Macro domains are best known for binding ADP-ribose, and the target here is a macro domain-containing protein from Bacteria. The site poses a mixed chemical problem. Part of it is a β-strand whose backbone can pair with a strand from a binder. Around that strand lie greasy side chains from neighboring helices and a loop, which favor nonpolar partners. Charged and polar groups are scattered among them, and these favor partners of opposite charge or hydrogen bonds. A binder must satisfy all three at once, because a side chain that suits one patch may be a poor neighbor for the next.

No laboratory affinity measurement supports what follows: the structures and the outcomes alike were computed.

Target sequence: MSHANNIHLDLIIKCCLPTELEAQAIVIPTSSQGYMSQGTGALIKSLVGDEIEKEILEIAPLAIGSAAVTSVGNLEMFRKAIHVPNRLMDASPARIEHIRQSVRAGLVAAKMQGFESIVIPGPGPCANHISKKEIARAIIDEIRNFRESPPETVYLVDTNEIIVRNLEGFAFPQK

Starting minibinder, 64 residues: MTPEEKREQHRQEALQMRDRYIARYGNDPDGVIEIALRGTVLILHYQNAAGEEIEIYITDVELN

Modelled complex:
């Protein structure tokens, strides 16, 4: 077997805002409607204004399981944004299966774009009804199940310490 | 099948998937520059009226 499988995905987990990191792309969880109204989307919109949101709204609805790649305006820490729907309506609670699909869609877009590094934030307030352990398990499962060529570096971030601790536990068992 | 015929078949499959996506979600993107199918991933390359380019990846789209 298999010396060919020695390429490591560098998985880095942080309890911070996604804008405190540098990477080629930032994943932005959104609704199928495309509004940048909460979580990471609202953060990016507050920093760069409405233009990215307007562009996404022109092509909405975005299918669950799709990803749209746009610029990030004038942000210096990222080159592109990957918009991934995790709920049908902007105000709807997310479902765990849609969260899984959104993570996979982000990884597919990163592969197709050839990104070497990306930031994946947690799903945002739309997932507040879902246990933090389930969220963390879903994210780690999708990354591990991604059998294609992932980015060399994936940052998993959330400001919620419980999500971060669960991400660490699933990613690095026996720590 | 020749390479050219295979490329045309893939293009037709991508158009069919795009049409099914539009039918399901009710949006017909203007300014589509390129449509490609790679495995089960539909790729739409879209240029908006301002000239900015957006690339859309559609996975796991249902087909009738």
């Amino acid at each position: 077997m298999s010396h060919a499988n020695n390429i490591h995905l560098d998985l880095i987990i942080k309890c911070c805002l996604p804008t405190e990191l540098e990477a080629q792309a930032i994943v932005i969880p959104t609704s199928s409607q495309g509004y940048m109204s909460q979580g990471t989307g609202a953060l990016i919109k507050s920093l760069v204004g409405d233009e990215i949101e307007k562009e996404i709204l022109e092509i909405a609805p975005l299918a669950i399981g799709s990803a749209a790649v746009t610029s990030v305006g004038n942000l210096e820490m990222f080159r592109k944004a990957i918009h991934v729907p995790n709920r049908l309506m902007d105000a709807s609670p997310a479902r765990i299966e849609h969260i899984r699909q959104s993570v996979r869609a982000g990884l597919v877009a990163a592969k197709m774009q050839g990104f070497e590094s990306i930031v994946i934030p947690g799903p945002g307030p739309c997932a507040n009804h879902i246990s933090k352990k389930e969220i963390a398990r879903a994210i780690i499962d999708e990354i591990r199940n991604f059998r294609e060529s992932p980015p060399e570096t994936v940052y998993l971030v959330d400001t919620n310490e419980i999500i971060v601790r669960n991400l660490e536990g699933f990613a690095f068992p026996q720590k | 099948m020749t390479p050219e015929e295979k490329r045309e078949q893939h293009r037709q499959e991508a158009l069919q998937m795009r049409d099914r996506y539009i039918a399901r979600y009710g949006n017909d993107p203007d300014g589509v520059i390129e449509i490609a199918l790679r495995g089960t991933v539909l790729i739409l390359h879209y240029q908006n009226a301002a000239g900015e380019e957006i690339e859309i990846y559609i996975t796991d789209v249902e087909l009738n």

In the starting model, the binder's third strand ran alongside target residues Gly65 to Val69, with backbone hydrogen bonds from binder residues 55, 57 and 59. Its first helix faced the target loop around Pro61 and Ala63. Binder Asp60 formed a salt bridge with target Arg104. This design was the first reference; each variant below was compared with the best design up to that point.

## Variant 1: Y57S

Tyr57 sits in the middle of the binder's third strand. Its backbone hydrogen-bonded with target Ala67, while its side chain packed against target Val69, Ala109, Met112 and Gln113 and also hydrogen-bonded to Gln113. The substitution put a small, polar serine there.

The variant underperformed the reference in silico by a wide margin, so the reference stayed unchanged. No reliable placement was predicted for Ser57, so its new contacts are unknown. A likely reason is that serine offers very little nonpolar surface to neighbors such as Met112.

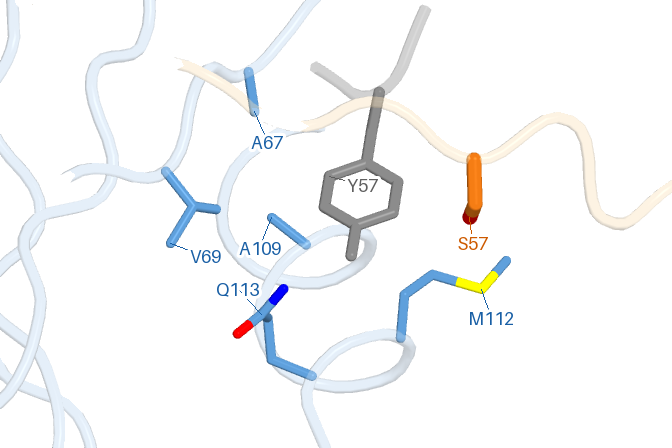
Y57S, with the old side chain in gray, the new one in orange and target residues Ala67, Val69, Ala109, Met112 and Gln113 in blue, laid onto the earlier design's pose. Throughout, dashed lines are the polar contacts of just the one model drawn; the discussion ignores those that don't recur across predictions.

## Variant 2: Y57W and D60S

Two substitutions came together. Tyr57, with the contacts just described, became tryptophan, which is larger but still aromatic. Asp60, in the loop after the third strand, became serine, removing the negative charge that paired with target Arg104.

This variant ranked far lower, and the starting design remained the reference. Neither new residue could be placed with confidence. Losing the charge opposite Arg104 may have contributed, as may the bulk of tryptophan, but the pair cannot be separated.

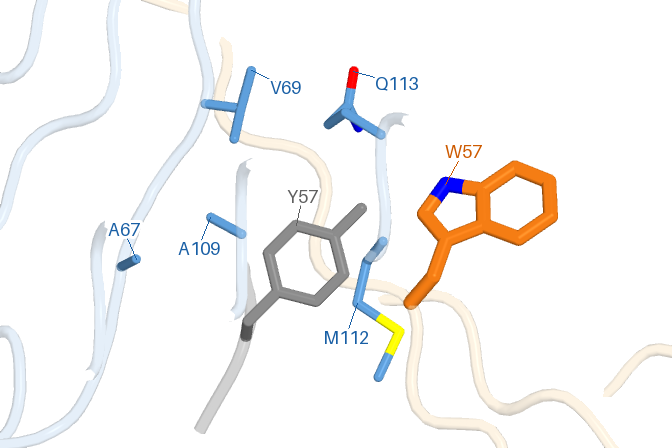
Y57W laid onto the earlier design's pose, with target residues Ala67, Val69, Ala109, Met112 and Gln113.

## Variant 3: Y57E

Here the same Tyr57 was replaced by glutamate. The residue keeps a backbone that could in principle pair with target Ala67, but the aromatic ring gives way to a negatively charged chain.

The substitution was predicted to diminish binding severely, and the reference was kept. Once more the model gave no trustworthy position for the new side chain. The probable difficulty is charge: glutamate is a poor match for the nonpolar side chains of target Val69, Ala109 and Met112.

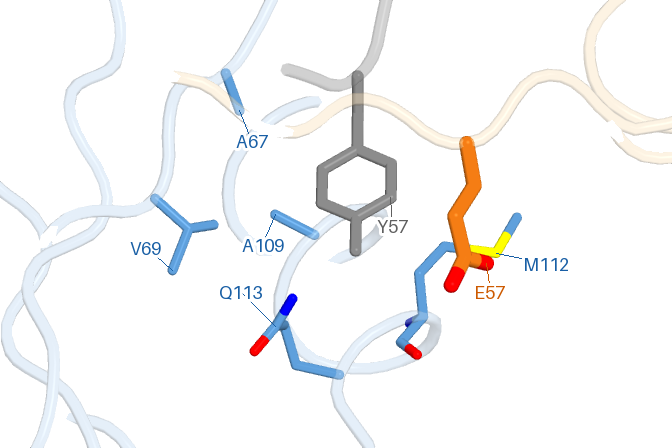
Y57E laid onto the earlier design's pose, with target residues Ala67, Val69, Ala109, Met112 and Gln113.

## Variant 4: R38W and E55K

Arg38, on the binder's first strand, packed against target Met112; it became tryptophan. Glu55, on the third strand, became lysine, reversing its charge. Glu55 had paired through its backbone with target Val69 and hydrogen-bonded through its side chain to target Gln113.

Together the two changes ranked lower than the reference, plainly though not as drastically as the earlier variants, and were not carried forward. The contacts of Trp38 and Lys55 could not be predicted reliably. With two positions altered and no clear pose, the result cannot be assigned to either one.

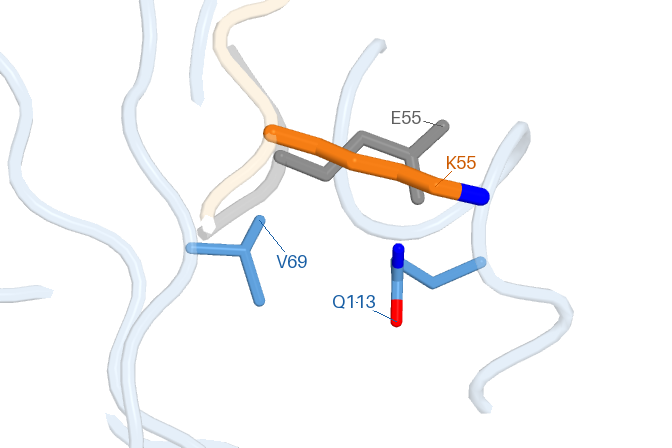
E55K, shown with target residues Val69 and Gln113.

## Variant 5: I56M

Ile56 lies on the third strand between Glu55 and Tyr57, and its side chain packed against target Ile59. Methionine is also nonpolar, but its chain is longer, more flexible and unbranched.

In silico, this seemingly mild substitution fell far behind the reference, which therefore stood. The placement of Met56 was too uncertain to interpret. Greasy character was preserved, so its loss cannot be the cause, and the available contacts do not explain so large a drop.

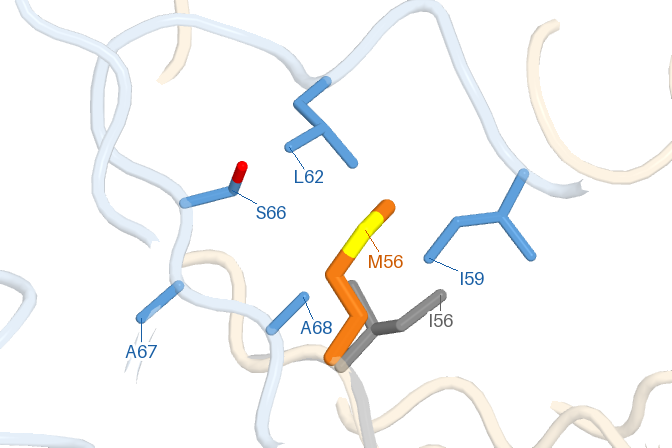
I56M, shown with target residues Ile59, Leu62, Ser66, Ala67 and Ala68.

## Variant 6: N27L and Y46D

Asn27, in a binder loop, had no steady contact with the target; it became leucine. Tyr46, on the second strand, packed against target Ile59; it became aspartate, which is smaller and negatively charged.

The pair was predicted to diminish binding strongly, leaving the reference as it was. Neither Leu27 nor Asp46 received a dependable position. Aspartate would be expected to suit Ile59 poorly, being charged where the tyrosine had offered a ring, but a contribution from N27L cannot be excluded.

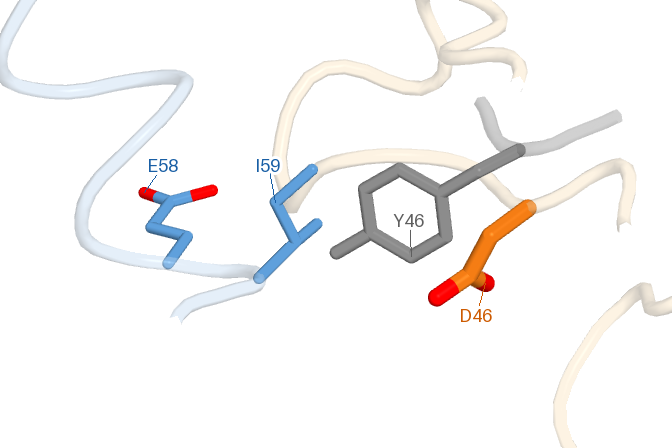
Y46D, shown with target residues Glu58 and Ile59.

## Variant 7: Y46Q

This time Tyr46 changed alone, to glutamine. The new side chain is polar but uncharged, and it lacks the aromatic ring that had rested against target Ile59.

Again the variant ranked far below the reference, which was retained. Gln46 had no well-defined pose, so its contacts cannot be described. Since nothing else changed, the drop belongs to this position, and the likely reason is the loss of aromatic, largely nonpolar surface beside Ile59.

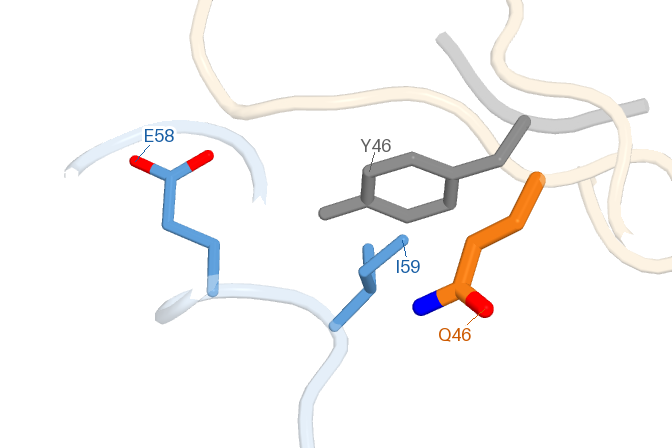
Y46Q, shown with target residues Glu58 and Ile59.

## Variant 8: E55A

Glu55 on the third strand was replaced by alanine, which is small and uncharged. The original residue made a backbone hydrogen bond with target Val69 and a side-chain hydrogen bond to target Gln113. Nearby, binder Glu52 sat close to target Glu55, a pairing of like charges.

This variant outperformed the reference in silico by a wide margin and became the new reference. Ala55 kept the backbone pairing with Val69 but gave up the bond to Gln113. Binder Glu52 also no longer lay against target Glu55. One plausible reading is that a charged side chain at position 55 cost more, in shedding its water, than its single hydrogen bond returned.

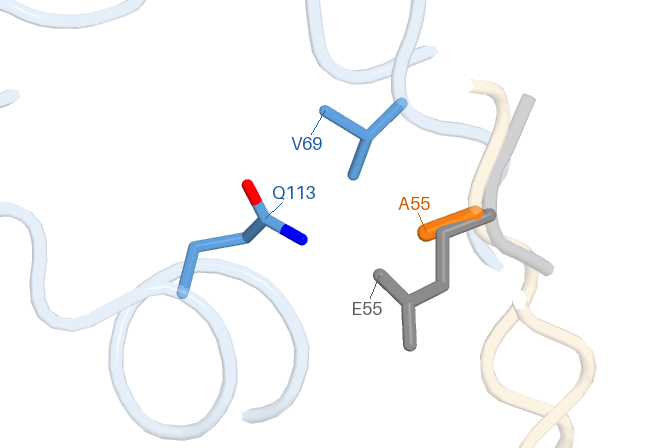
E55A, shown with target residues Val69 and Gln113.

## Variant 9: Y21F and R38E

Two positions changed on top of E55A. Tyr21, on the first helix, had hydrogen-bonded to the target backbone at Pro61 and Ala63 in the starting model, but in the current reference it only grazed target Ile59. It became phenylalanine, which is the same ring without the hydroxyl. Arg38, now in only slight contact with target Met112, became glutamate, reversing its charge.

The combination ranked higher than the reference, a plain gain, and was carried forward. Phe21 now packed against Ile59, and Glu38 against Met112. A purely nonpolar ring is a natural partner for isoleucine, which may help explain the result, but the two substitutions were never tested apart and neither can claim the credit.

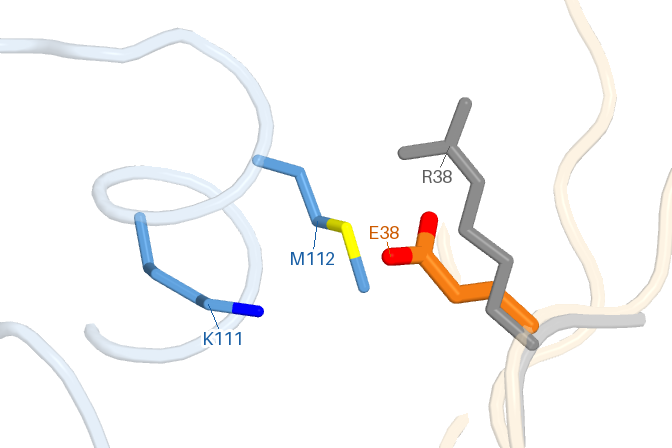
R38E, shown with target residues Lys111 and Met112.

## Variant 10: I54F

Ile54, on the third strand, packed against target Thr70 in the new reference. Phenylalanine kept the position nonpolar while adding a larger, aromatic side chain.

The predicted ranking was essentially unchanged, so the reference was not replaced. Phe54 touched more of the target than isoleucine had, reaching target Glu55 and Ile59 as well as Thr70. Those additional contacts brought no visible benefit, perhaps because some of the ring's surface met the charged Glu55 rather than a greasy partner.

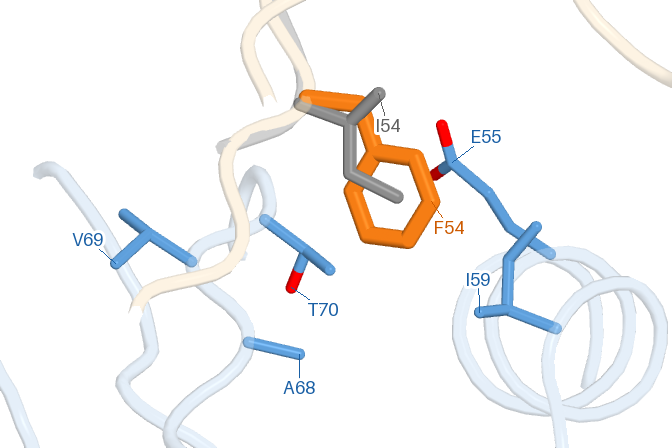
I54F, shown with target residues Glu55, Ile59, Ala68, Val69 and Thr70.

## Variant 11: I54K

At the same position, isoleucine was now exchanged for lysine. The side chain that had packed against target Thr70 became long and positively charged, with the acidic target Glu55 in the neighborhood.

The variant underperformed the reference in silico, and the design was left as it stood. Lys54 did form a salt bridge with target Glu55 and packed against it, but the contact with Thr70 was gone. The new charge pair apparently did not repay the loss of nonpolar character and the cost of taking lysine out of water.

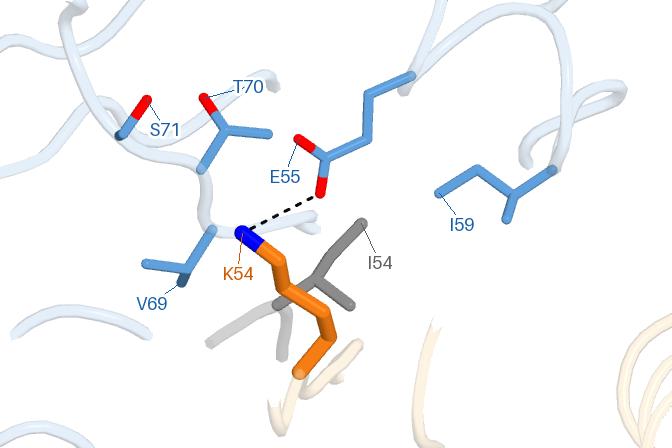
I54K, shown with target residues Glu55, Ile59, Val69, Thr70 and Ser71.

## Variant 12: Y25F

Tyr25, on the first helix, made only glancing contact with target Ile59. The substitution to phenylalanine removed its hydroxyl and kept the ring.

Predicted binding held level, and the reference carried on unaltered. Phe25 met Ile59 as lightly as tyrosine had. With so little contact before or after, a small change in polarity would be expected to matter little.

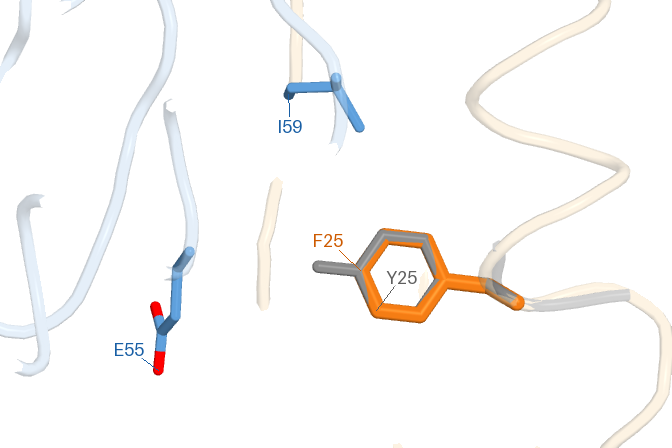
Y25F, shown with target residues Glu55 and Ile59.

## Variant 13: I56V

Ile56, on the third strand, packed against target Ile59 and Ala68 in this reference. Valine is also nonpolar and branched, but shorter by one carbon.

No meaningful difference in rank appeared, and isoleucine was retained. Val56 still packed against Ala68 but no longer against Ile59. Elsewhere, binder Arg20 shifted its packing from target Pro61 to Ala60. Valine's similar shape and greasiness probably kept enough of the original fit.

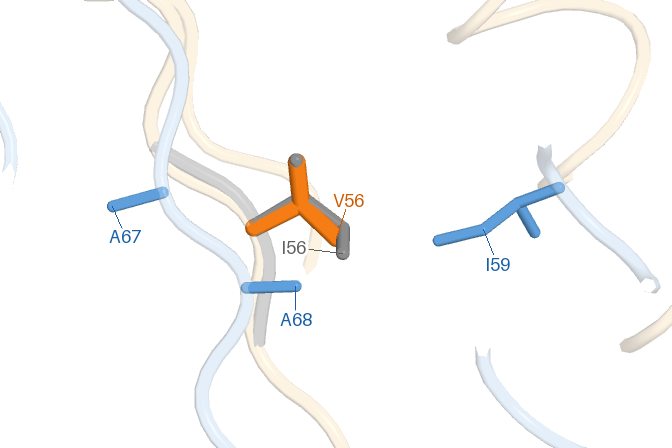
I56V, shown with target residues Ile59, Ala67 and Ala68.

## Variant 14: R24N and Y57R

Arg24, on the first helix, packed against target Glu58 and formed a salt bridge with it; it became asparagine, which carries no charge. Tyr57, still paired with target Ala67 and packed against Val69, Ala109, Met112 and Gln113, became positively charged arginine.

The double variant was predicted to diminish binding greatly, so neither change was kept. The model could not settle where either new side chain belonged. One substitution removed a favorable charge pair and the other brought a charge among nonpolar neighbors. Either could plausibly hurt, and their shares are unknown.

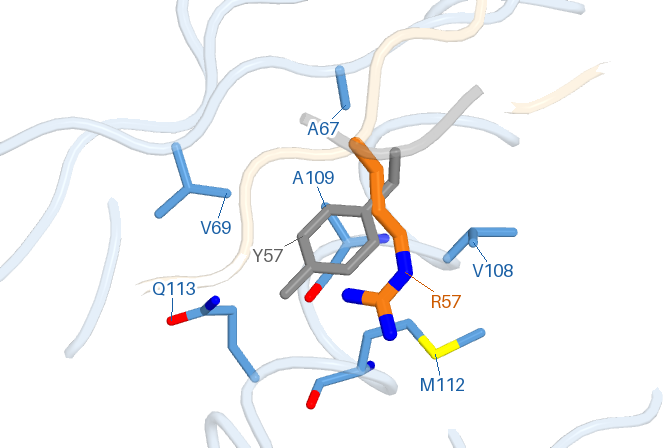
Y57R laid onto the earlier design's pose, with target residues Ala67, Val69, Val108, Ala109, Met112 and Gln113.

## Variant 15: Y57T

Tyr57 alone was replaced by threonine. This side chain is much smaller and has no ring, but it carries a methyl group beside its hydroxyl.

The variant performed on a par with the reference, which was kept. Thr57 preserved the backbone pairing with target Ala67 and still packed against Met112, while the contacts with Val69, Ala109 and Gln113 disappeared. Threonine's methyl group may supply just enough nonpolar surface for Met112, although the contacts alone do not show why losing the others cost so little.

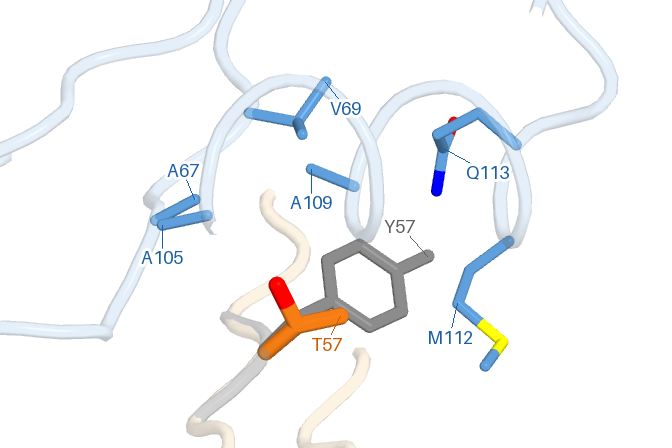
Y57T, shown with target residues Ala67, Val69, Ala105, Ala109, Met112 and Gln113.

## Variant 16: E53S and I56H

Glu53, on the third strand, only brushed target Val69, Thr70 and Lys80; it became serine. Ile56, packed against target Ile59 and Ala68, became histidine, a more polar side chain that still has an aromatic ring.

Taken together, the changes left the ranking about where it was, and the reference remained in place. Ser53 stayed at the margin, with light contact that now included target Ser71. His56 packed against the same Ile59 and Ala68, and binder Met17 moved from target Ser66 to Ile59. The ring may have given histidine enough surface to stand in for isoleucine, though an offsetting effect from E53S is possible.

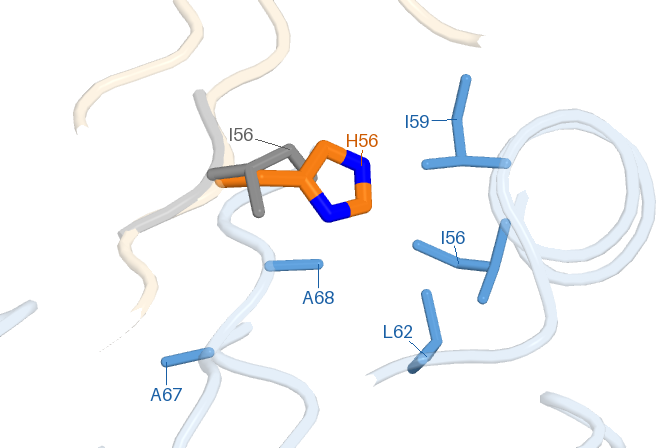
I56H, shown with target residues Ile56, Ile59, Leu62, Ala67 and Ala68.

## Variant 17: F21E

Phe21, on the first helix, packed against target Ile59. The substitution exchanged its nonpolar ring for a negatively charged glutamate.

This variant ranked far lower than the reference, which was left unchanged. Glu21 made no steady contact with the target, and the whole binding pose shifted. Binder Met17 lost its packing against target Leu62, Ala63 and Ser66, and binder Glu52 again came close to target Glu55, like charge to like. Thr59 gained a contact with target Ala105. The probable root is that a charged side chain is a poor partner for Ile59.

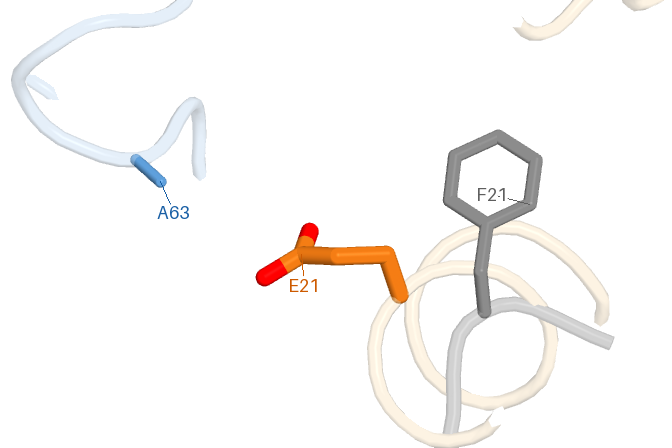
F21E, with the old binder laid onto the new pose and target residue Ala63 shown.

## The final design

The best design overall was the reference set by variant 9, which carries E55A, Y21F and R38E. It ranked far above the starting design in silico, and its interface was modeled with confidence.

Final sequence: MTPEEKREQHRQEALQMRDRFIARYGNDPDGVIEIALEGTVLILHYQNAAGEEIAIYITDVELN

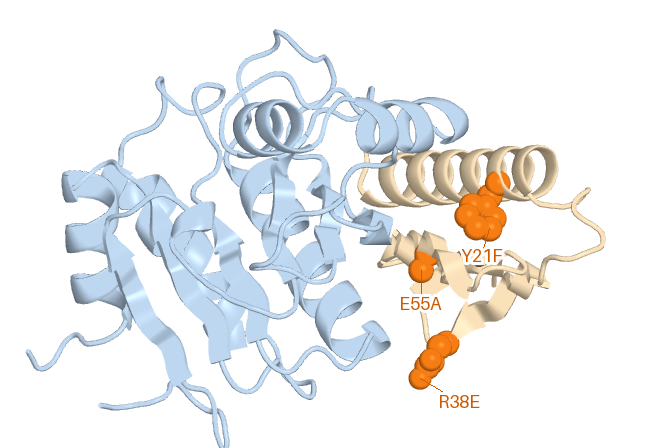
The whole final complex, with the target in pale blue, the binder in pale orange and the side chains that differ from the start as orange spheres.

## What this target wants from a binder

The predictions favor a third strand that pairs with the target backbone at Gly65, Ala67 and Val69 through binder residues 59, 57 and 55. At position 55, small, neutral alanine was strongly preferred to glutamate; lysine fared poorly, but only alongside R38W.

Position 57 favors a neutral side chain that can pack against Met112. Tyrosine and threonine ranked alike, while serine and glutamate fell far behind in the starting design. Tryptophan and arginine also did badly, each with a second substitution.

Positions 54 and 56 favor nonpolar side chains. Isoleucine and phenylalanine were equivalent at 54, where lysine ranked lower despite its salt bridge. Isoleucine and valine were equivalent at 56, and histidine was tolerated together with E53S. The poor showing of methionine, tested in the starting design, remains unexplained.

Near Ile59, the first helix favors a nonpolar aromatic residue at position 21, and glutamate there is best avoided. Position 25 accepts either tyrosine or phenylalanine. Tyrosine at 46 was clearly preferred to glutamine in the starting design, but it makes no notable contact in the final model, so that lesson may not transfer. Glutamate at 38 arrived with Y21F, and its own value is unknown.

Finally, the modeled salt bridges from Arg24 to Glu58 and from Asp60 to Arg104 seem worth keeping, although each was disturbed only alongside a change at position 57. Above all, the predictions advise against placing charge among the greasy contacts: even a new salt bridge may not repay its cost.